# Minibinder design against a VOC domain-containing protein from Halobacteriales

Target sequence: MSDFDSDHDIYPMPLFPQLTVSNVEESTAWYEALGFDVIYSMPVMAHVRYRKYADVMLVADRSEGDADAETTRGNGVAIYLTVEDEAIDDVAERAEETGADVVAPPHETGWNTRETTVRDPDGYELVFSERTETDRSFEDVMGSSDA

Starting binder: SPEEAARRNAEGVDRLIKAYEKLAQGGDARELLEELASIVRELGEPFVSKNKMILVGVLVLAVKRGYGEDAERFARENLSEENAREILEKVRAQ

Computed backbone of the complex, before any changes:
Amino acid sequence: MSDFDSDHDIYPMPLFPQLTVSNVEESTAWYEALGFDVIYSMPVMAHVRYRKYADVMLVADRSEGDADAETTRGNGVAIYLTVEDEAIDDVAERAEETGADVVAPPHETGWNTRETTVRDPDGYELVFSERTETDRSFEDVMGSSDA
Amino acid sequence: SPEEAARRNAEGVDRLIKAYEKLAQGGDARELLEELASIVRELGEPFVSKNKMILVGVLVLAVKRGYGEDAERFARENLSEENAREILEKVRAQ
């Protein structure tokens, strides 16, 4: 419950994705181990926060159909998170330590960023991104991508 | 029927989760507490007893947004004395 105080006041969130998960307790622990704060949790739902404006709701699957045999979660969606006060290497290390699926280890992109992609227990992909320090302007980077 | 009762309970849980979401997104706290009152009045004390932790979460958000007096009033006016005491104790522990 002290988690409510870790991110200051509650504020209007312009984005608040809700992810249906197979096990809220397991997913909450996974997100917490990856570096999310647990704002509030219970068996049917959890509210976790990576940083200000990067909140996620984890909601229990309450459907009556066959349990997840053919359910695809997060297909075609990736959640991009810009790191703050840490490196994406720290995120990847925590992911490996917890046994998480590191889909893409830390690497440079063609956009003056470094990224790492981690897949949560239900298949939702999180892309953690940081800007690299570079002598190249955004204009220079965009010009080369035309090739 | 048992199937209808389960459906009503699931719908009630969804409404509570929605109240949490709207409050976290900056929705009007007094309006949301009035909706919460409508939900608990409609579904009754057995539903409240089963879903206390969702209610605690909603009320904690209301308190953190500066609506603590409204949250306490909600609990006293719409919940049994026992549930109100237990829920408010958990809210205050935040």
């Amino acid at each position: 419950m002290s988690d409510f105080d870790s991110d200051h006041d509650i504020y209007p969130m312009p984005l608040f994705p809700q992810l249906t998960v197979s096990n809220v307790e397991e997913s909450t622990a996974w997100y917490e181990a990856l570096g999310f704060d647990v704002i509030y949790s219970m068996p049917v739902m959890a509210h976790v926060r990576y940083r200000k404006y990067a909140d996620v709701m984890l909601v229990a699957d309450r459907s009556e159909g066959d349990a997840d045999a053919e359910t695809t979660r997060g297909n075609g969606v990736a959640i991009y998170l810009t790191v703050e006060d840490e490196a994406i290497d720290d995120v990847a290390e925590r992911a490996e330590e917890t046994g998480a699926d590191v889909v893409a280890p830390p690497h440079e992109t063609g956009w003056n960023t470094r990224e790492t992609t981690v897949r949560d227990p239900d298949g939702y992909e999180l892309v953690f991104s940081e800007r690299t320090e570079t002598d190249r302007s955004f204009e220079d980077v965009m010009g080369s991508s035309d090739a | 029927s048992p199937e209808e009762a389960a459906r009503r309970n699931a719908e009630g849980v969804d409404r509570l989760i929605k109240a949490y979401e709207k409050l976290a997104q900056g929705g009007d706290a007094r309006e949301l507490l009035e909706e919460l009152a409508s939900i608990v009045r409609e579904l009754g004390e057995p539903f409240v007893s089963k879903n206390k932790m969702i209610l605690v979460g909603v009320l904690v958000l209301a308190v953190k947004r500066g609506y603590g007096e409204d949250a306490e009033r909600f609990a006293r006016e719409n919940l049994s004395e026992e549930n109100a005491r237990e829920i408010l104790e958990k809210v205050r522990a935040q």

All structures and outcomes here were computed, with each effect inferred by comparing predicted interfaces rather than measured.

## Helix 1 and the following loop

The first variant was E21->D/G26->L. Binder E21 had grazed target F16, Q18 and M57, while G26, in a loop, had brushed target P12. The mutant was predicted to bind less avidly than the template, the best design so far. It had no reliable pose, and either mutation could have been responsible.

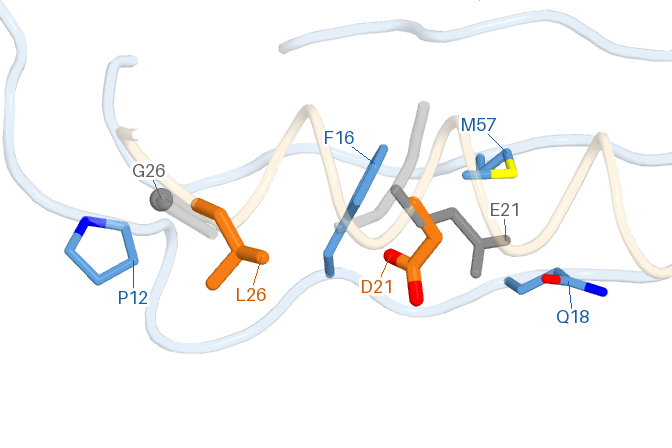
E21->D/G26->L near target P12, F16, Q18 and M57, with old side chains gray, new ones orange and target residues blue. Throughout, dashed lines are the polar contacts of just the one model drawn; the discussion ignores those that don't recur across predictions.

E21->F replaced the same lightly touching glutamate on its own. Here the prediction was better binding, and the variant became the template. F21 packed against target F16, Q18 and M57, a largely nonpolar patch that probably suited an aromatic ring better than a carboxylate.

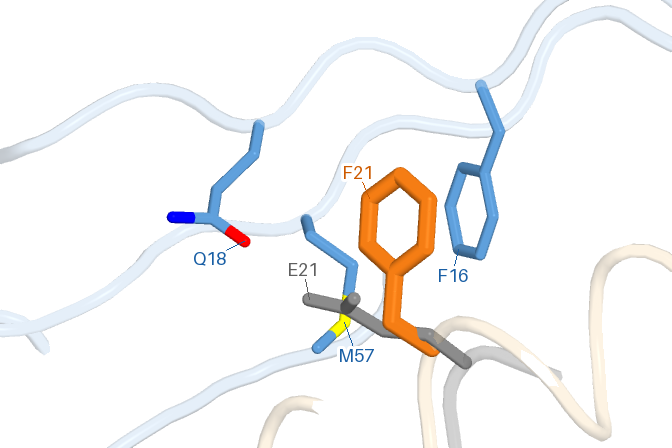
E21->F with target F16, Q18 and M57.

The binder was next changed by G26->I, at the glycine beside target P12. Modelled binding was impaired. I26 found no lasting contact, and the loop may have needed a backbone shape that glycine adopts more easily.

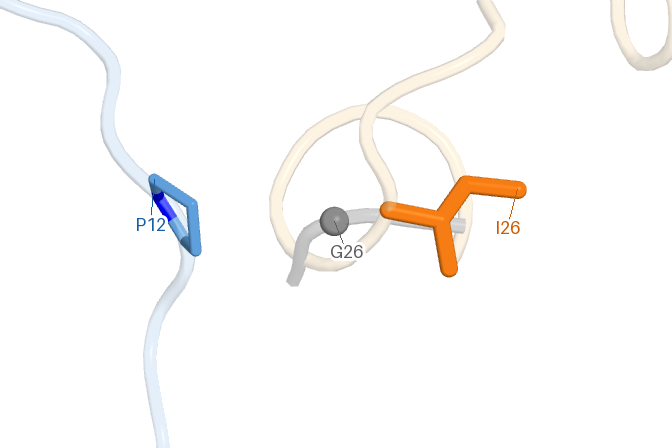
G26->I beside target P12.

D14->Q/I17->Y altered two helix 1 residues: D14 had formed a salt bridge with target R62, and I17 had rested on target M45 and V59. This mutant was expected to bind far less avidly, and no dependable pose emerged. Lost charge pairing, crowding by tyrosine, or both could explain it.

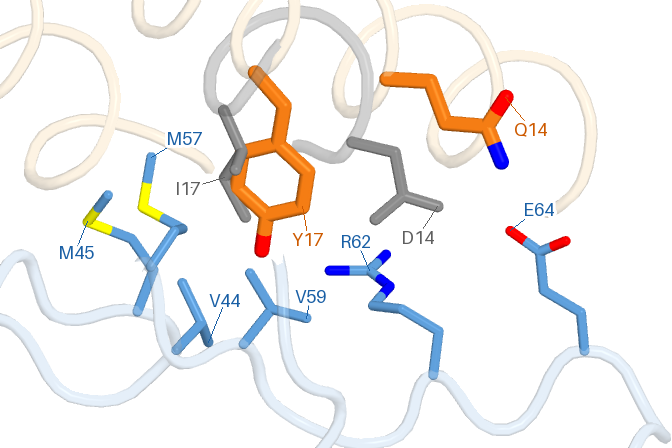
D14->Q/I17->Y with target M45, V59, R62 and their neighbors.

In Y20->N/Q25->F, the original tyrosine had covered target Y40, M45, H47 and M57 and hydrogen-bonded to H47. Binder Q25 had lain against target F16, with a backbone-to-backbone hydrogen bond to target M13. The variant's predicted binding was much worse, again without a trustworthy pose. Asparagine probably could not cover the tyrosine's nonpolar footprint, though Q25->F may also have contributed.

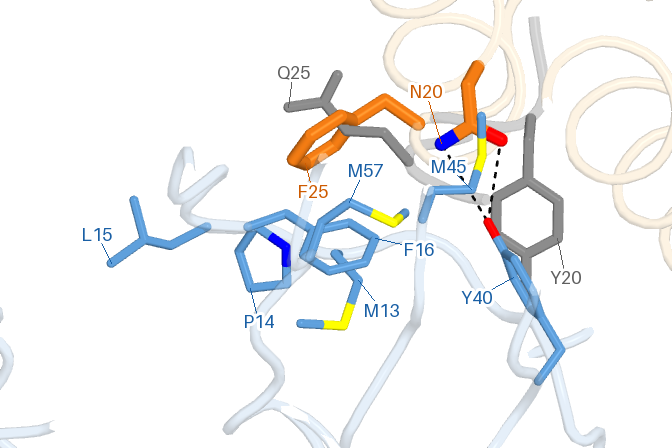
Y20->N/Q25->F with target M13, F16, Y40, M45 and M57.

## Around the target's M42, V44 and R62

I54->V shortened a helix 3 side chain that had packed on target M42 and V44. No net effect on binding was predicted, so the template stayed. V54 kept only the M42 contact, suggesting that the reach to V44 mattered little in this pose.

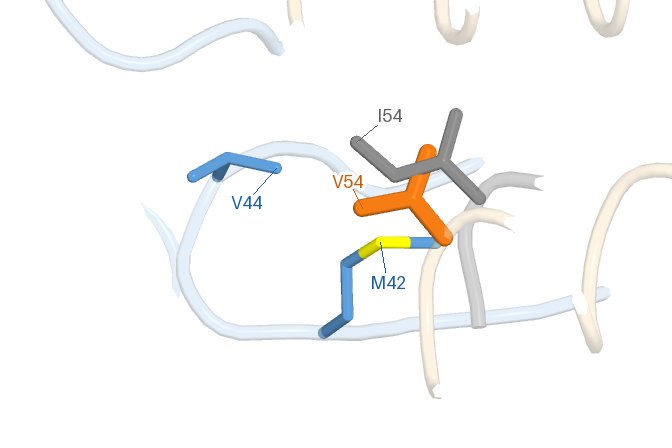
I54->V with target M42 and V44.

V13->I/G57->S enlarged binder V13, which had leaned on target R62, and binder G57, which had only skimmed target Y40. The mutant was computed to bind more avidly and became the template. I13 added target V44, while S57 packed on target M42 and made a backbone hydrogen bond to Y40.

The pose also shifted. Binder L16 reached target M42, and Y20 and L23 reached target I10, while binder M53 lost its backbone bond to Y40 and I54 left M42. The modest added bulk may have reseated the binder more snugly, but neither mutation was tested alone.

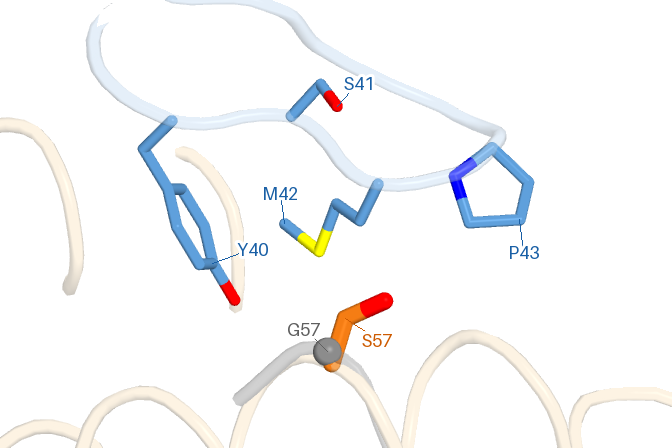
G57->S with target Y40, S41, M42 and P43, the old binder overlaid on the new pose.

Next came A10->N/I54->V. Binder A10 had been in faint contact with target R62, and I54 now sat on target P43 and V44. The variant bound better in the prediction, and both mutations were kept. N10 packed on R62 and hydrogen-bonded to its backbone, V54 retained both neighbors, and binder M53 gained P43. The new bond was a plausible cause, but valine might also have fitted the shifted pose better.

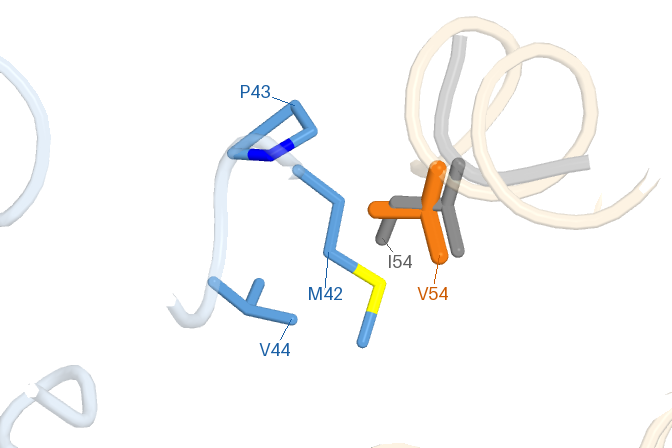
I54->V with target M42, P43 and V44.

## Around the target's I10, Y40 and H47

Y20->L/L23->V/A24->Q reworked part of helix 1. Y20 had packed on target I10, Y40, M45 and H47, hydrogen-bonding to the histidine; L23 had rested on target I10, and A24 on target F16. Enhanced binding was predicted, making this the template.

L20 settled on target Y40, M42 and M45, and V23 drew back from I10. Q24 spanned target F16, Y40, H47 and M57 and took over the H47 hydrogen bond. Nearby, binder I17 traded target M45 for V44, Q25 gained target M13, and V54 gained M42, while binder L16 and M53 lost M42 and P43 respectively. Dividing the tyrosine's nonpolar and polar roles between two residues may have improved the fit, although no single mutation could be credited.

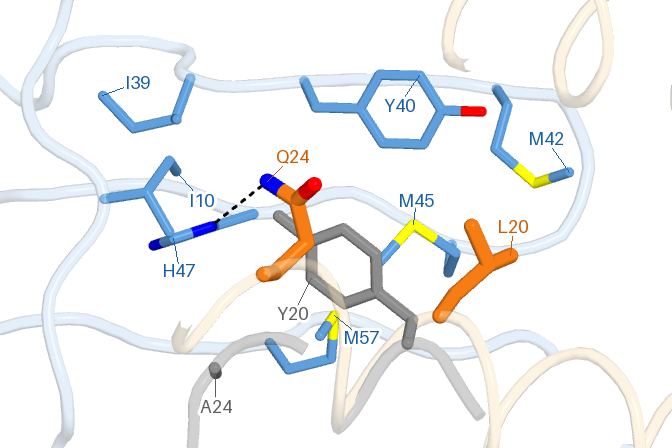
Y20->L/A24->Q with target I10, Y40, M42, M45, H47 and M57.

V23->I/V54->Y changed one valine at the fringe of target I10 and another seated on target M42 and P43. The mutant was expected to bind far less avidly. I23 still only grazed I10, while Y54 exchanged its contacts for target V44. Binder R7 lost a salt bridge to target E64, N10 its bond to R62, and I13 its contact with V44. The large ring may have levered the binder away, though it was not tested separately.

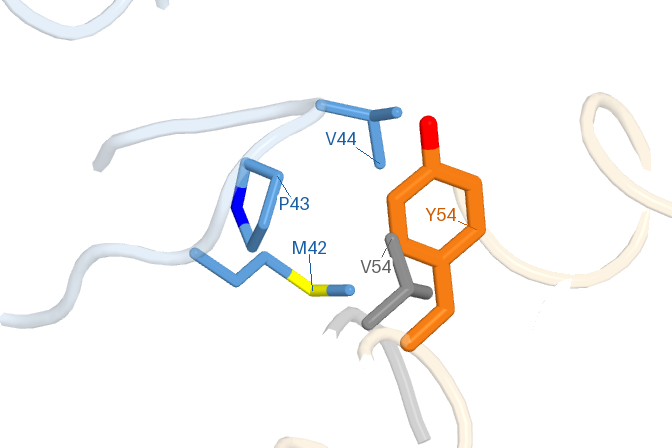
V54->Y with target M42, P43 and V44.

Q24->H replaced the glutamine that lay across target F16, Y40, H47 and M57 and bonded to H47. Predicted binding was worse. H24 kept all of this and added target M45, but binder L20 lost target Y40 and Q25 lost target M13. The rigid ring probably disturbed neighbors that a flexible glutamine accommodated.

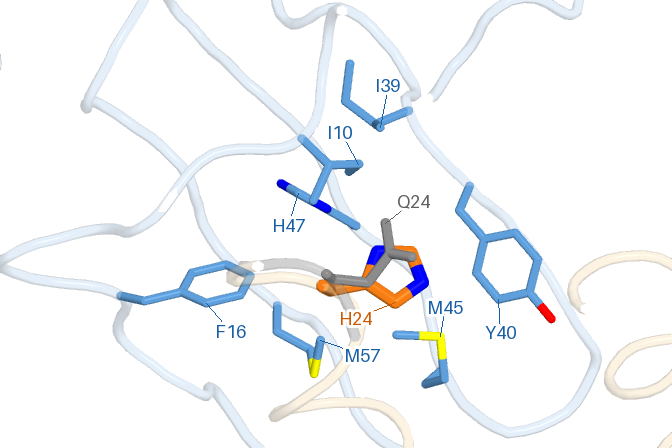
Q24->H with target F16, Y40, M45, H47 and M57.

## The binder's termini and helix 1

A93->E changed a helix 5 residue that had no persistent target contact. Modelled binding was essentially unaffected, and the template stayed. E93 was likewise out of contact, presumably facing solvent.

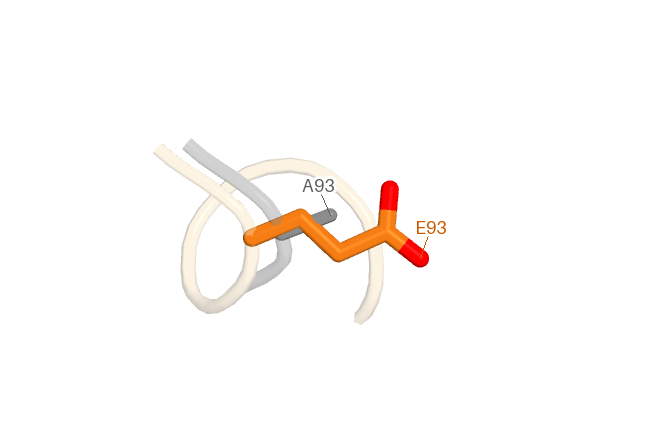
A93->E, with no target residue near enough to be drawn.

N10->G removed the binder side chain that packed on target R62 and bonded to its backbone. The mutant was predicted to bind about as well as the template, which was retained. G10 only brushed R62, and binder I17 lost its contact there too. The hydrogen bond thus appeared dispensable, weakening it as an explanation for the earlier A10->N/I54->V gain.

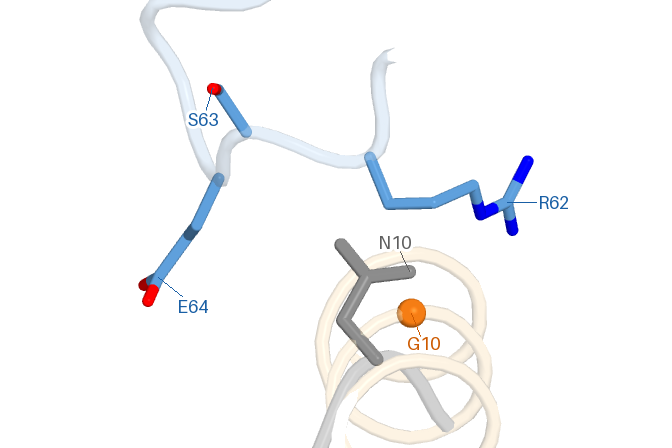
N10->G with target R62, S63 and E64.

I17->W/F21->W/G26->W introduced three tryptophans. I17 had packed on target V44, V59 and R62, F21 on target F16 and M57, and G26 had skimmed target I10. The variant's computed binding was far worse, with no credible pose. Overfilled contacts or a strained loop were possible causes.

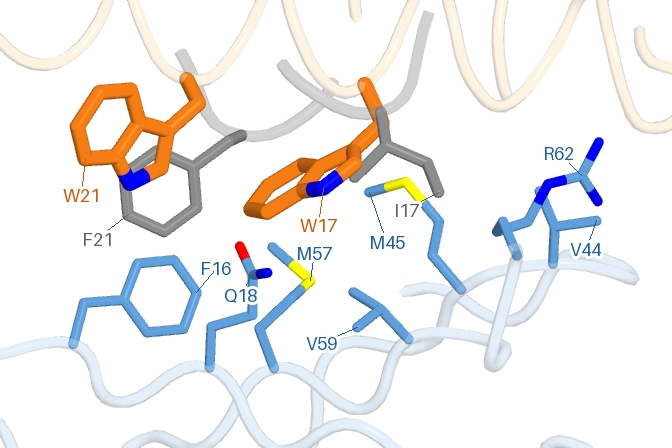
I17->W/F21->W with target F16, V44, V59, M57 and R62.

E3->N neutralized a helix 1 glutamate at the edge of target E64. No net change in binding was predicted, and the mutation was not kept. N3 made no steady contact, so any repulsion relieved was probably minor.

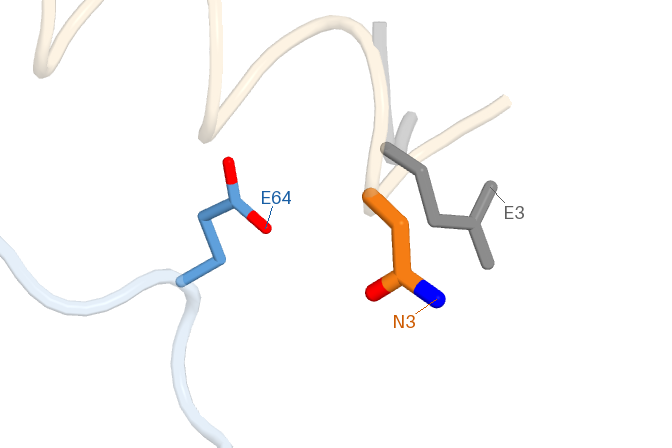
E3->N near target E64.

Q94->R changed the binder's C-terminal residue, which had lightly touched target S2. The mutant was expected to bind much like the template and was not adopted. R94 had no stable partner, and binder R7 lost its salt bridge to target E64, a distant change that the contacts did not explain.

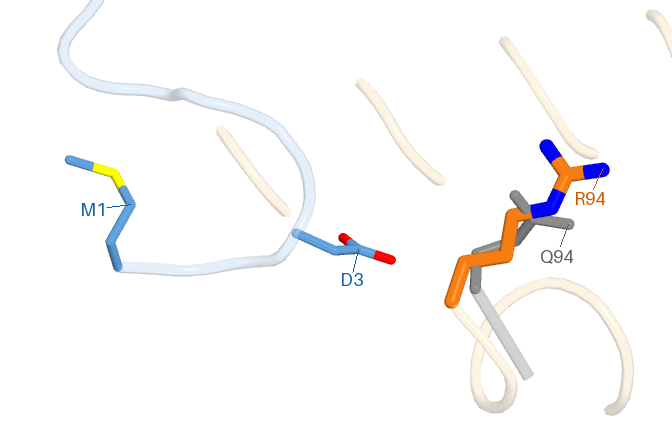
Q94->R near target M1 and D3.

## The resulting interface

The best design carried A10->N/V13->I/Y20->L/E21->F/L23->V/A24->Q/I54->V/G57->S. It was predicted to bind far better than the start, with a confidently modelled interface.

Final binder: SPEEAARRNNEGIDRLIKALFKVQQGGDARELLEELASIVRELGEPFVSKNKMVLVSVLVLAVKRGYGEDAERFARENLSEENAREILEKVRAQ

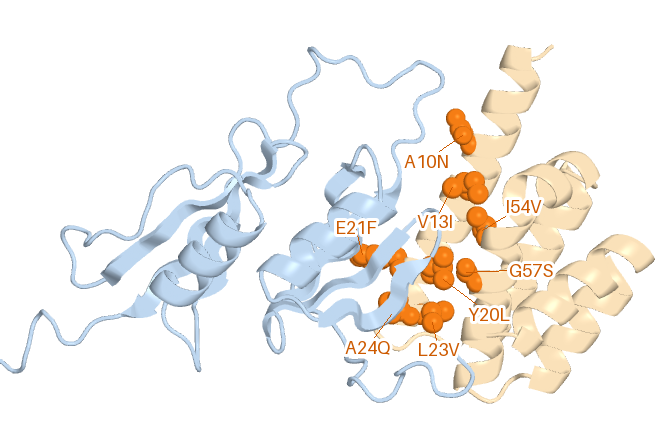
The final complex, target pale blue and binder pale orange, with side chains that differ from the start as orange spheres.

The predictions favored a helix 1 with aliphatic I13, I17 and L20 over the target's V44, V59, Y40, M42 and M45, and phenylalanine at 21 against target F16 and M57. At binder position 24, glutamine was preferred to histidine as a partner for target H47, with Q25 alongside on target M13 and F16. Binder D14 paired with target R62 in the best design, whereas N10's hydrogen bond and R7's salt bridge appeared optional.

On helix 3, the favored designs had compact side chains: valine or isoleucine at 54 and serine at 57, near target M42. Binder L61, K64 and R65 completed the surface against target Y40, F4 and I10 respectively.

The predictions argued against replacing binder G26 with a bulky residue. Large aromatics at 17 or 54, tryptophan at 21 and asparagine at 20 also merited caution, though each appeared only alongside other mutations. Changes near the binder's termini offered no predicted benefit.